The target was a nuclear transport factor 2 family protein from Macrococcus, with the sequence: MAYINFIMGWKNQDLQVLKEICDPGLKVFFVDSDNQQIEYDYHQFINLLDIRFQNVQDWQFDIINRYNRYDEELILSNVTRENSQQELIEPLAFCIFTFKKSKEPKLIRMYMETKLNQQKY

The starting binder was a nanobody, with the sequence: QVQLVESVGGLVQPGDSLRLSCAASGPTSGIMAMAWFRQVPGKEREFVSHISVVDVTKYADSVEGRFTISRDSAKRTVYLQMNTLAPEDTAAYYCAASDSELLSSSSIDEVDSWGQGTLVTVSS

In silico complex, binder last:
Amino acid sequence: MAYINFIMGWKNQDLQVLKEICDPGLKVFFVDSDNQQIEYDYHQFINLLDIRFQNVQDWQFDIINRYNRYDEELILSNVTRENSQQELIEPLAFCIFTFKKSKEPKLIRMYMETKLNQQKY
Amino acid sequence: QVQLVESVGGLVQPGDSLRLSCAASGPTSGIMAMAWFRQVPGKEREFVSHISVVDVTKYADSVEGRFTISRDSAKRTVYLQMNTLAPEDTAAYYCAASDSELLSSSSIDEVDSWGQGTLVTVSS
């Protein structure tokens, strides 16, 4: 399953694996609380991960569900992230990873909501 | 802890330009985005512009086309070029830094570090 290799590549902070699994036409979407969308392309996303992977971090992926449509598989996951001092940096994010079904499945789209279930005080 | 130092603002006339800078120091490796916010007394601090470490930019509708955000990664510095200034742009301008790529007007709670602010006055 392509999503397992993608998740393991991410957890291992293995940028080369992620470069191979991500489709060159990848779109990554982040939505802010003003209901405005920020979009990254393949190179921007890979460069972001390259910078973030300069520090070892503990990534946890909790797969909620999987859906299929036509030639796509959608993987719904909760994601958390701690830094090397075990401080919770991303307490809860929700992601949708969309893979194109093929002999060599590629990640073609990613959607992310961050900082879920946080209280303001 | 990260410290942010804004350049001195100024008093300018309508239609003038002004460039702000903000230098980050300390443990800056966790910074994924830097931004500018502004605040008029009696109002909430509002988003102006952000730039991520991969140069993805975003602007508030009120400044798009007039303001340009940029950065110098080697100096850990972000700039705000403000053109065609109007009295409505009069505010205290604050530099912000975050481990989040999603800095916007409603993402103020995701700011990890603030500058002390610099006053920009556009005469009416």
């Amino acid at each position: 399953m392509a999503y397992i290799n993608f998740i393991m590549g991410w957890k291992n902070q293995d940028l080369q694996v992620l470069k191979e699994i991500c489709d060159p036409g990848l779109k990554v979407f982040f939505v802010d609380s003003d209901n405005q969308q920020i979009e990254y392309d393949y190179h921007q996303f890979i460069n972001l991960l390259d910078i973030r992977f300069q520090n070892v971090q503990d990534w946890q992926f909790d797969i909620i569900n999987r859906y299929n449509r036509y030639d796509e598989e959608l993987i719904l996951s909760n994601v958390t992230r701690e830094n090397s001092q075990q401080e919770l940096i991303e307490p809860l994010a929700f992601c949708i990873f969309t893979f194109k079904k093929s002999k060599e499945p590629k990640l073609i789209r990613m959607y992310m909501e961050t900082k879920l279930n946080q209280q303001k005080y | 802890q990260v410290q942010l130092v804004e350049s001195v603002g100024g008093l300018v006339q309508p239609g003038d330009s002004l460039r702000l800078s903000c230098a980050a120091s300390g443990p800056t490796s966790g910074i994924m985005a830097m931004a500018w916010f502004r605040q008029v007394p009696g109002k909430e601090r509002e988003f102006v512009s952000h730039i991520s470490v991969v140069d993805v930019t975003k602007y508030a509708d009120s400044v798009e086309g007039r303001f340009t955000i940029s950065r110098d990664s080697a100096k850990r510095t972000v700039y705000l070029q403000m053109n065609t200034l109007a009295p409505e742009d009069t505010a205290a301008y604050y530099c912000a830094a975050s481990d989040s790529e999603l800095l916007s007007s409603s993402s103020i709670d995701e700011v990890d570090s603030w500058g002390q602010g610099t006053l920009v006055t556009v005469s009416s």

The site spanned helices, strands and loops of the target. Its F30, I38, Y40, L48 and I51 formed a hydrophobic surface, accompanied by acidic D32 and D34 and basic R52, R81, K115 and K120. The nanobody met it with all three binding loops, chiefly CDR2 and CDR3. Residues are numbered sequentially, not by an antibody scheme. All structures and all changes in binding described here were computed, not measured.

The first variant combined L102I and S106I in CDR3 and was predicted to weaken binding. L102 had packed against target F30 and I38, while S106 had hydrogen-bonded to target S33 and D34. Isoleucine branches closer to the backbone than leucine and lacks serine's hydroxyl, so either swap could have disturbed the fit. The variant could not be placed reliably, and the starting design was kept.

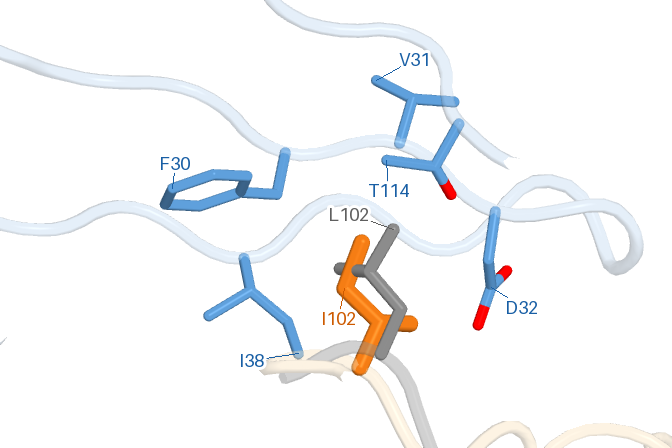
L102I near target F30 and I38, with the old side chain gray, the new one orange and target residues blue. Each close-up shows one of several predicted models, with close polar atoms joined by dashes; the text counts only contacts that most of the models share.

S29R in CDR1 with V56P in CDR2 underperformed the starting design in silico. S29 had only grazed target N55, and V56 had rested on target Y40. No dependable complex emerged, but arginine may have been too bulky, or proline may have distorted the CDR2 backbone.

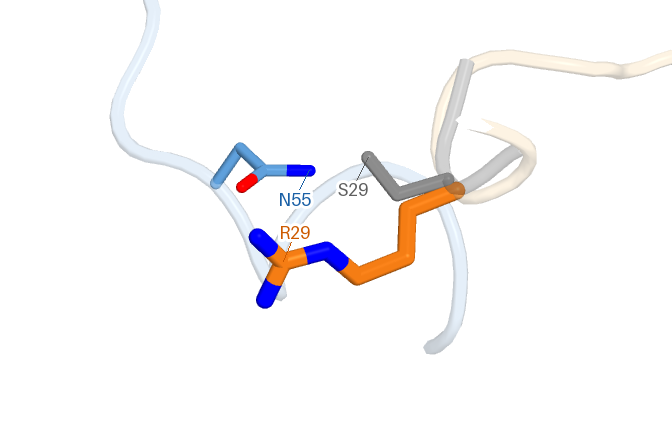
S29R beside target N55, with the variant laid onto the earlier design's pose.

With S105D and E110K, computed binding went up. Position 105 lost its hydrogen bond to target D34. Position 110 still packed against target K115, but as lysine it added a salt bridge to target D32 and hydrogen bonds to target T114. Elsewhere, binder S29 and S52 gained hydrogen bonds to target N55 and Y40, respectively. The new charge pair was a plausible source of the gain, although the swaps were not tested separately. This became the best design so far.

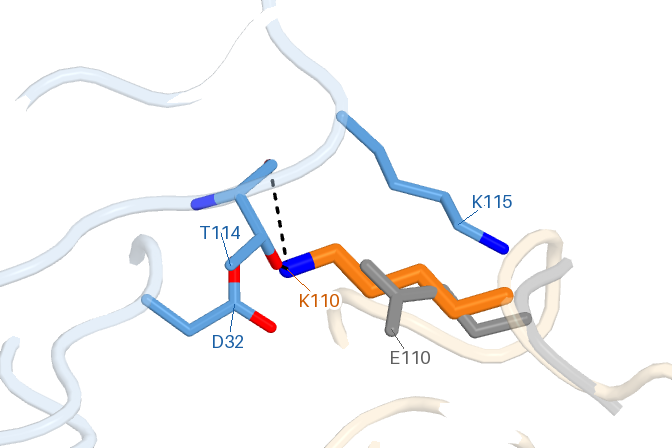
E110K among target D32, T114 and K115.

Adding M32W and L102Y to that design was predicted to weaken binding greatly. Binder M32 had lain against target L48, I51 and R52, and L102 against target F30, V31, Q37 and I38. Large, rigid rings may not have fitted where flexible aliphatic chains had, though the new arrangement was too uncertain to tell.

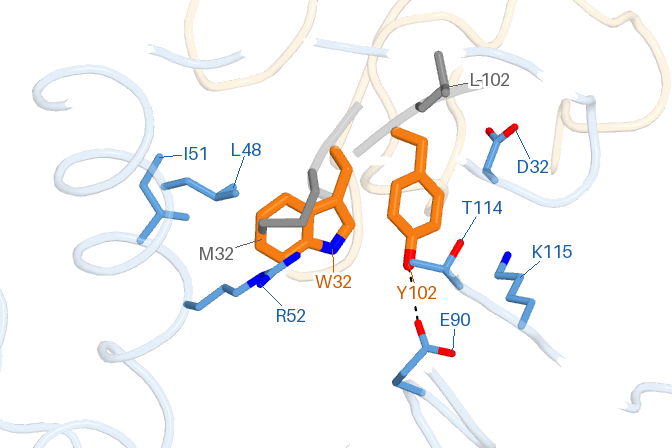
L102Y and M32W, with target residues including D32, L48, I51 and R52.

D99L with D112V sent computed binding sharply down. Binder D99 had formed salt bridges with target R52 and R81, and D112 with target K115. The variant had no trustworthy placement, but hydrophobic side chains cannot pair with these positive charges, which probably explained the loss.

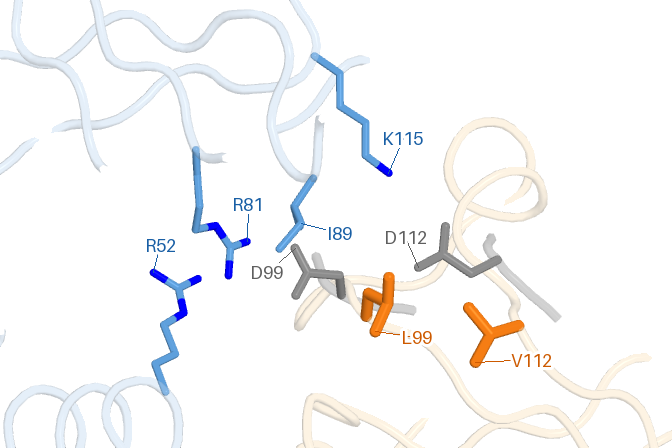
D99L and D112V near target R52, R81, I89 and K115.

The pair S52D and L102R was expected to hurt badly. Binder S52 had hydrogen-bonded to target Y40, and L102 had nestled against target F30 and I38. The new contacts could not be established, but both swaps brought charge to a largely nonpolar surface, where shedding water would likely be costly.

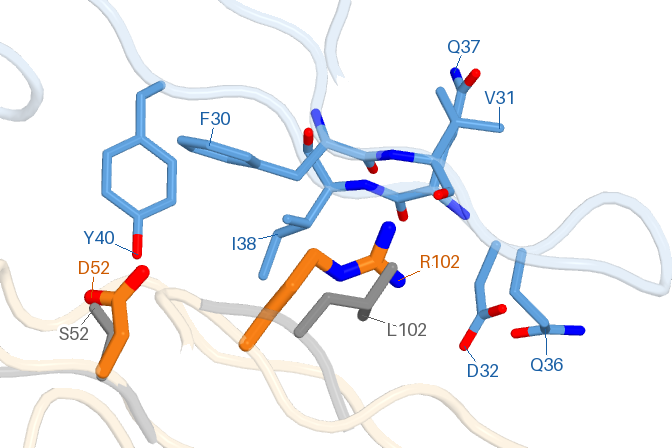
L102R and S52D near target F30, I38 and Y40, with the variant laid onto the earlier design's pose.

A variant carrying S106T and S107V underperformed in silico. T106 stayed in contact with target S33 but lost serine's hydrogen bond to target D32 and its packing on target D34. Position 107 made only glancing contact before and after. Binder K110 also lost its salt bridge to target D32, suggesting that the branched side chains had shifted the loop.

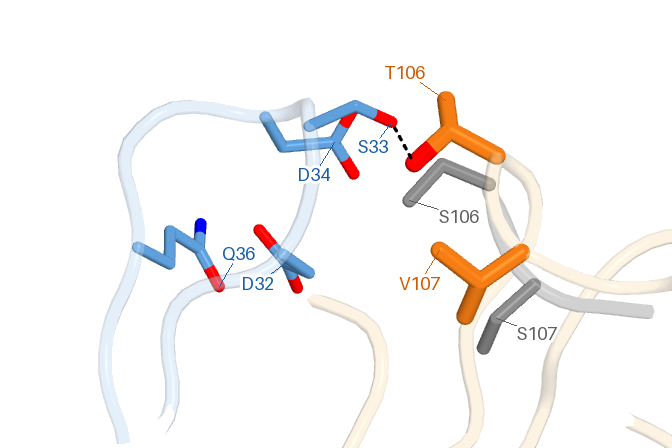
S106T and S107V beside target D32, S33, D34 and Q36.

I108Q and D109S together were predicted to strengthen binding. Neither position held a steady contact with the target before or after, so the contacts did not explain the gain. Removing an exposed hydrophobic group or a negative charge may have suited the loop. Both swaps were carried forward into the best design so far.

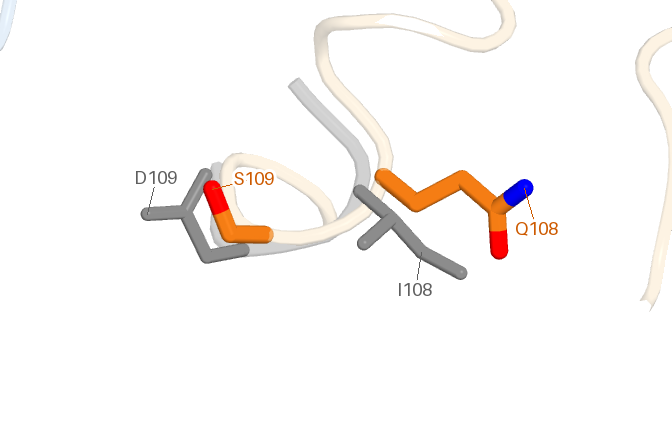
D109S and I108Q, with no target residue close enough to be drawn.

When V54L was paired with S100Y, computed binding fell steeply. V54 had sat among target Y40, Q44, N47 and L48, whereas S100 had just brushed target T114 and K115. Both swaps added volume, so crowding was a reasonable guess, although no clear binding arrangement was found.

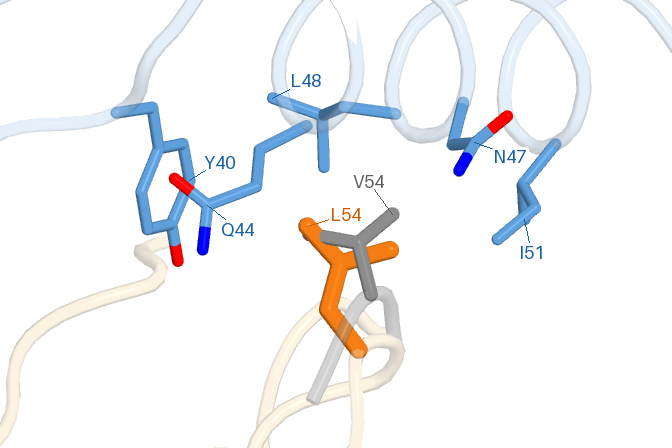
V54L among target Y40, Q44, N47 and L48.

S109D with K110D was predicted to weaken binding substantially. The restored D109 made a salt bridge to target K120. D110 still touched target K115 but lost lysine's salt bridge to target D32 and hydrogen bond to target T114. An acid near target D32 probably cost more than the new bridge returned, in keeping with the earlier gain when lysine replaced glutamate.

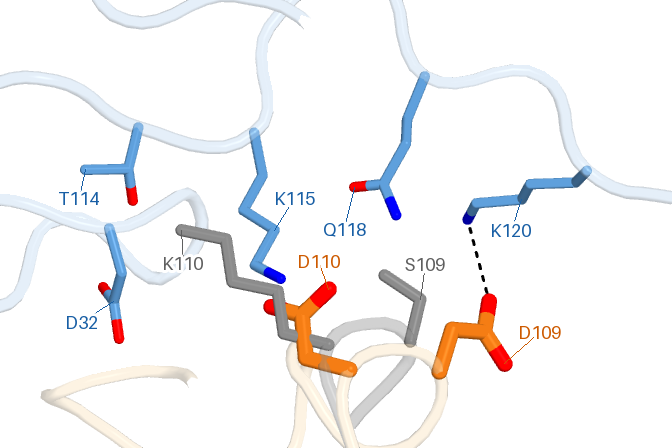
K110D and S109D near target D32, T114, K115 and K120.

The next variant, S52K with K110H, underperformed by a wide margin in silico. Binder S52 had bonded to target Y40, and K110 to target D32 and T114, and what replaced these contacts remained unresolved. Histidine is shorter than lysine and mostly neutral, making it a doubtful partner for target D32, while lysine may have been too long for binder position 52.

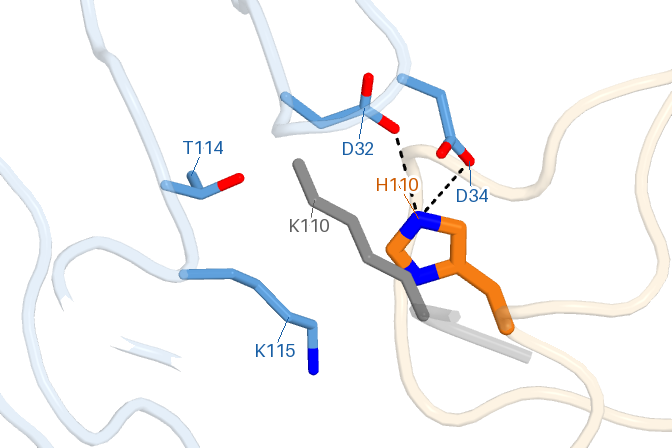
K110H near target D32, D34, T114 and K115.

With E101I and D105S, computed binding rose sharply. E101 had formed a salt bridge with target R52 while lying against hydrophobic target F30 and L48. Isoleucine gave up the bridge, kept that packing and also reached target Y40, probably sparing the cost of burying a charge. Serine, restored at 105, hydrogen-bonded through its backbone to target D34, and binder S104 gained a backbone bond to target D32. Either swap or both could have produced the gain, and both entered the best design so far.

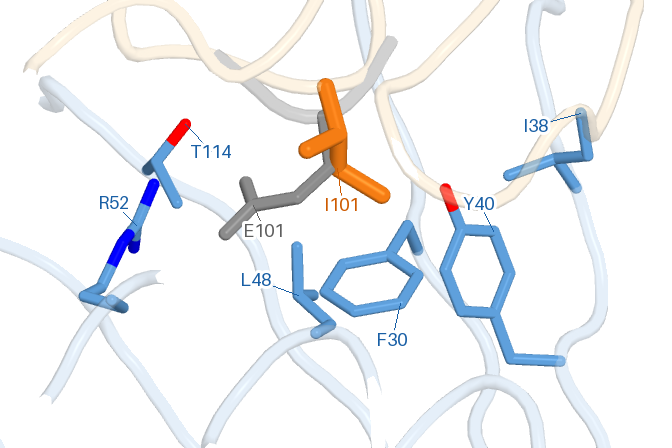
E101I among target F30, Y40, L48 and R52.

K58G with S107N was expected to hurt considerably. K58 had hydrogen-bonded to the backbone of target Q37, and S107 to target D32. Glycine removed the lysine side chain and may have loosened CDR2, while asparagine may have been too large to bond as serine had. The modelled complex was too uncertain to separate these possibilities.

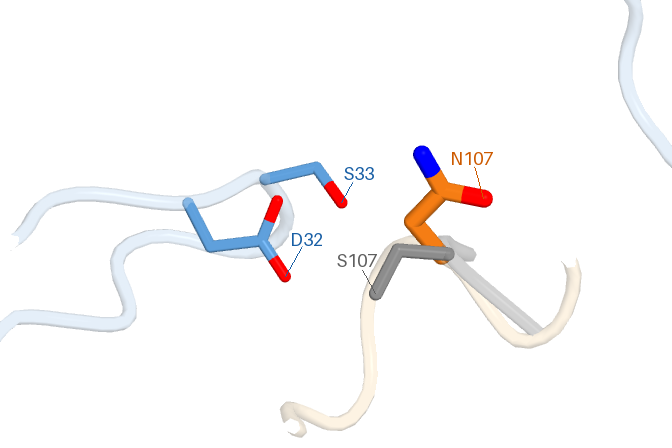
S107N beside target D32 and S33, with the variant laid onto the earlier design's pose.

Combining L102F and S105Y drove computed binding far down. F102 kept most of leucine's neighbors but lost target F30. Y105 kept the backbone bond to target D34 and packed against that residue, while binder S104 lost its bonds to target S33. The rings seemed to have rearranged a closely fitted loop, and the added contacts evidently did not compensate.

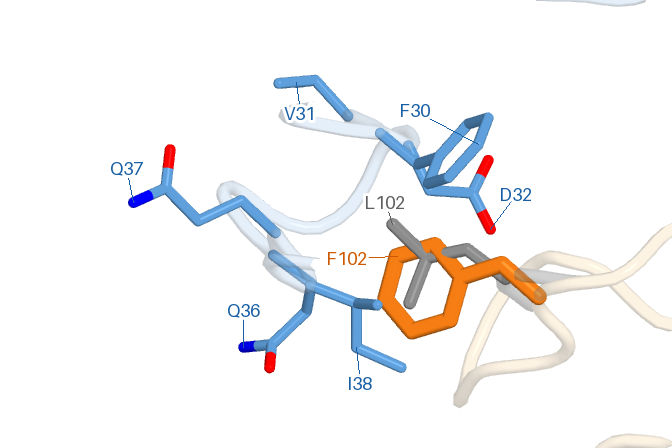
L102F near target F30, V31, Q37 and I38.

S52R together with L102G was predicted to weaken binding severely. Glycine left no side chain to cover target F30, V31 and I38, and arginine was unlikely to reproduce serine's short reach to target Y40. Both explanations were tentative, since the variant's position on the target was unclear.

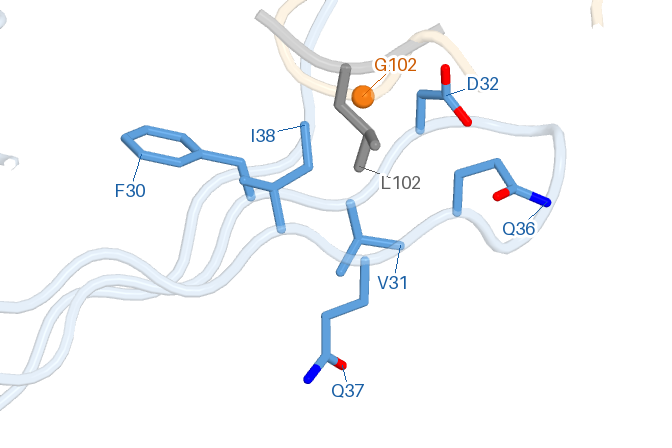
L102G near target F30, V31, Q37 and I38.

S52Y with D99I underperformed heavily in silico. Isoleucine could not maintain binder D99's salt bridges to target R52 and R81. Tyrosine retained a hydroxyl at binder position 52, but on a ring that may have crowded target Y40. No reliable structure was available to confirm this, and the variant was set aside.

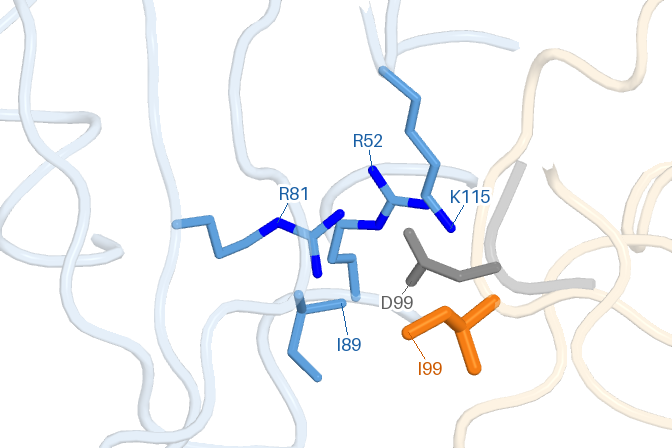
D99I near target R52, R81 and I89, with the variant laid onto the earlier design's pose.

The best design overall carried E101I, I108Q, D109S and E110K, with position 105 back at its original serine. It far outperformed the starting nanobody in silico, and its interface was predicted with confidence. Its sequence was: QVQLVESVGGLVQPGDSLRLSCAASGPTSGIMAMAWFRQVPGKEREFVSHISVVDVTKYADSVEGRFTISRDSAKRTVYLQMNTLAPEDTAAYYCAASDSILLSSSSQSKVDSWGQGTLVTVSS

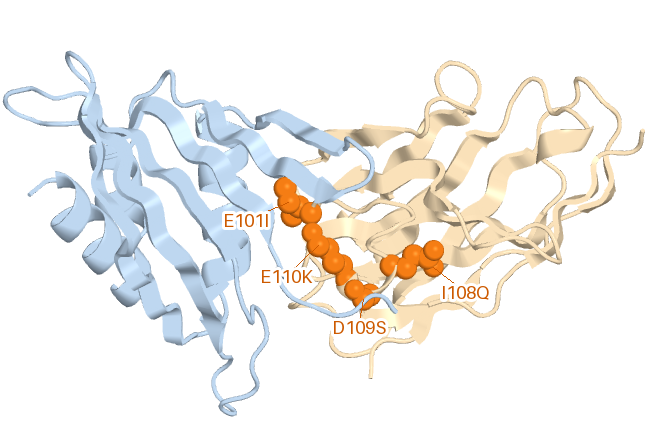
The whole final complex, with the target pale blue, the binder pale orange and side chains that differ from the start as orange spheres.

Because swaps always came in pairs, the preferences of single positions remained inferences. The predictions favored medium-sized aliphatic side chains on the target's hydrophobic surface, with binder I101 and L102 around target F30, supported by binder M32, V53, V54 and V56. Around this core they favored matched charges: binder D99 against target R52 and R81, D112 against target K115, and K110 against target D32. Small serines suited binder position 52 beside target Y40 and positions 104 to 107 along target D32 to D34, while binder K58 reached the backbone of target Q37 and neutral polar residues suited binder positions 108 and 109. The predictions argued against putting charge on the hydrophobic surface, removing the acids at binder positions 99 and 112, placing an acid at 110, reshaping L102, or adding bulk where serine and valine already fitted.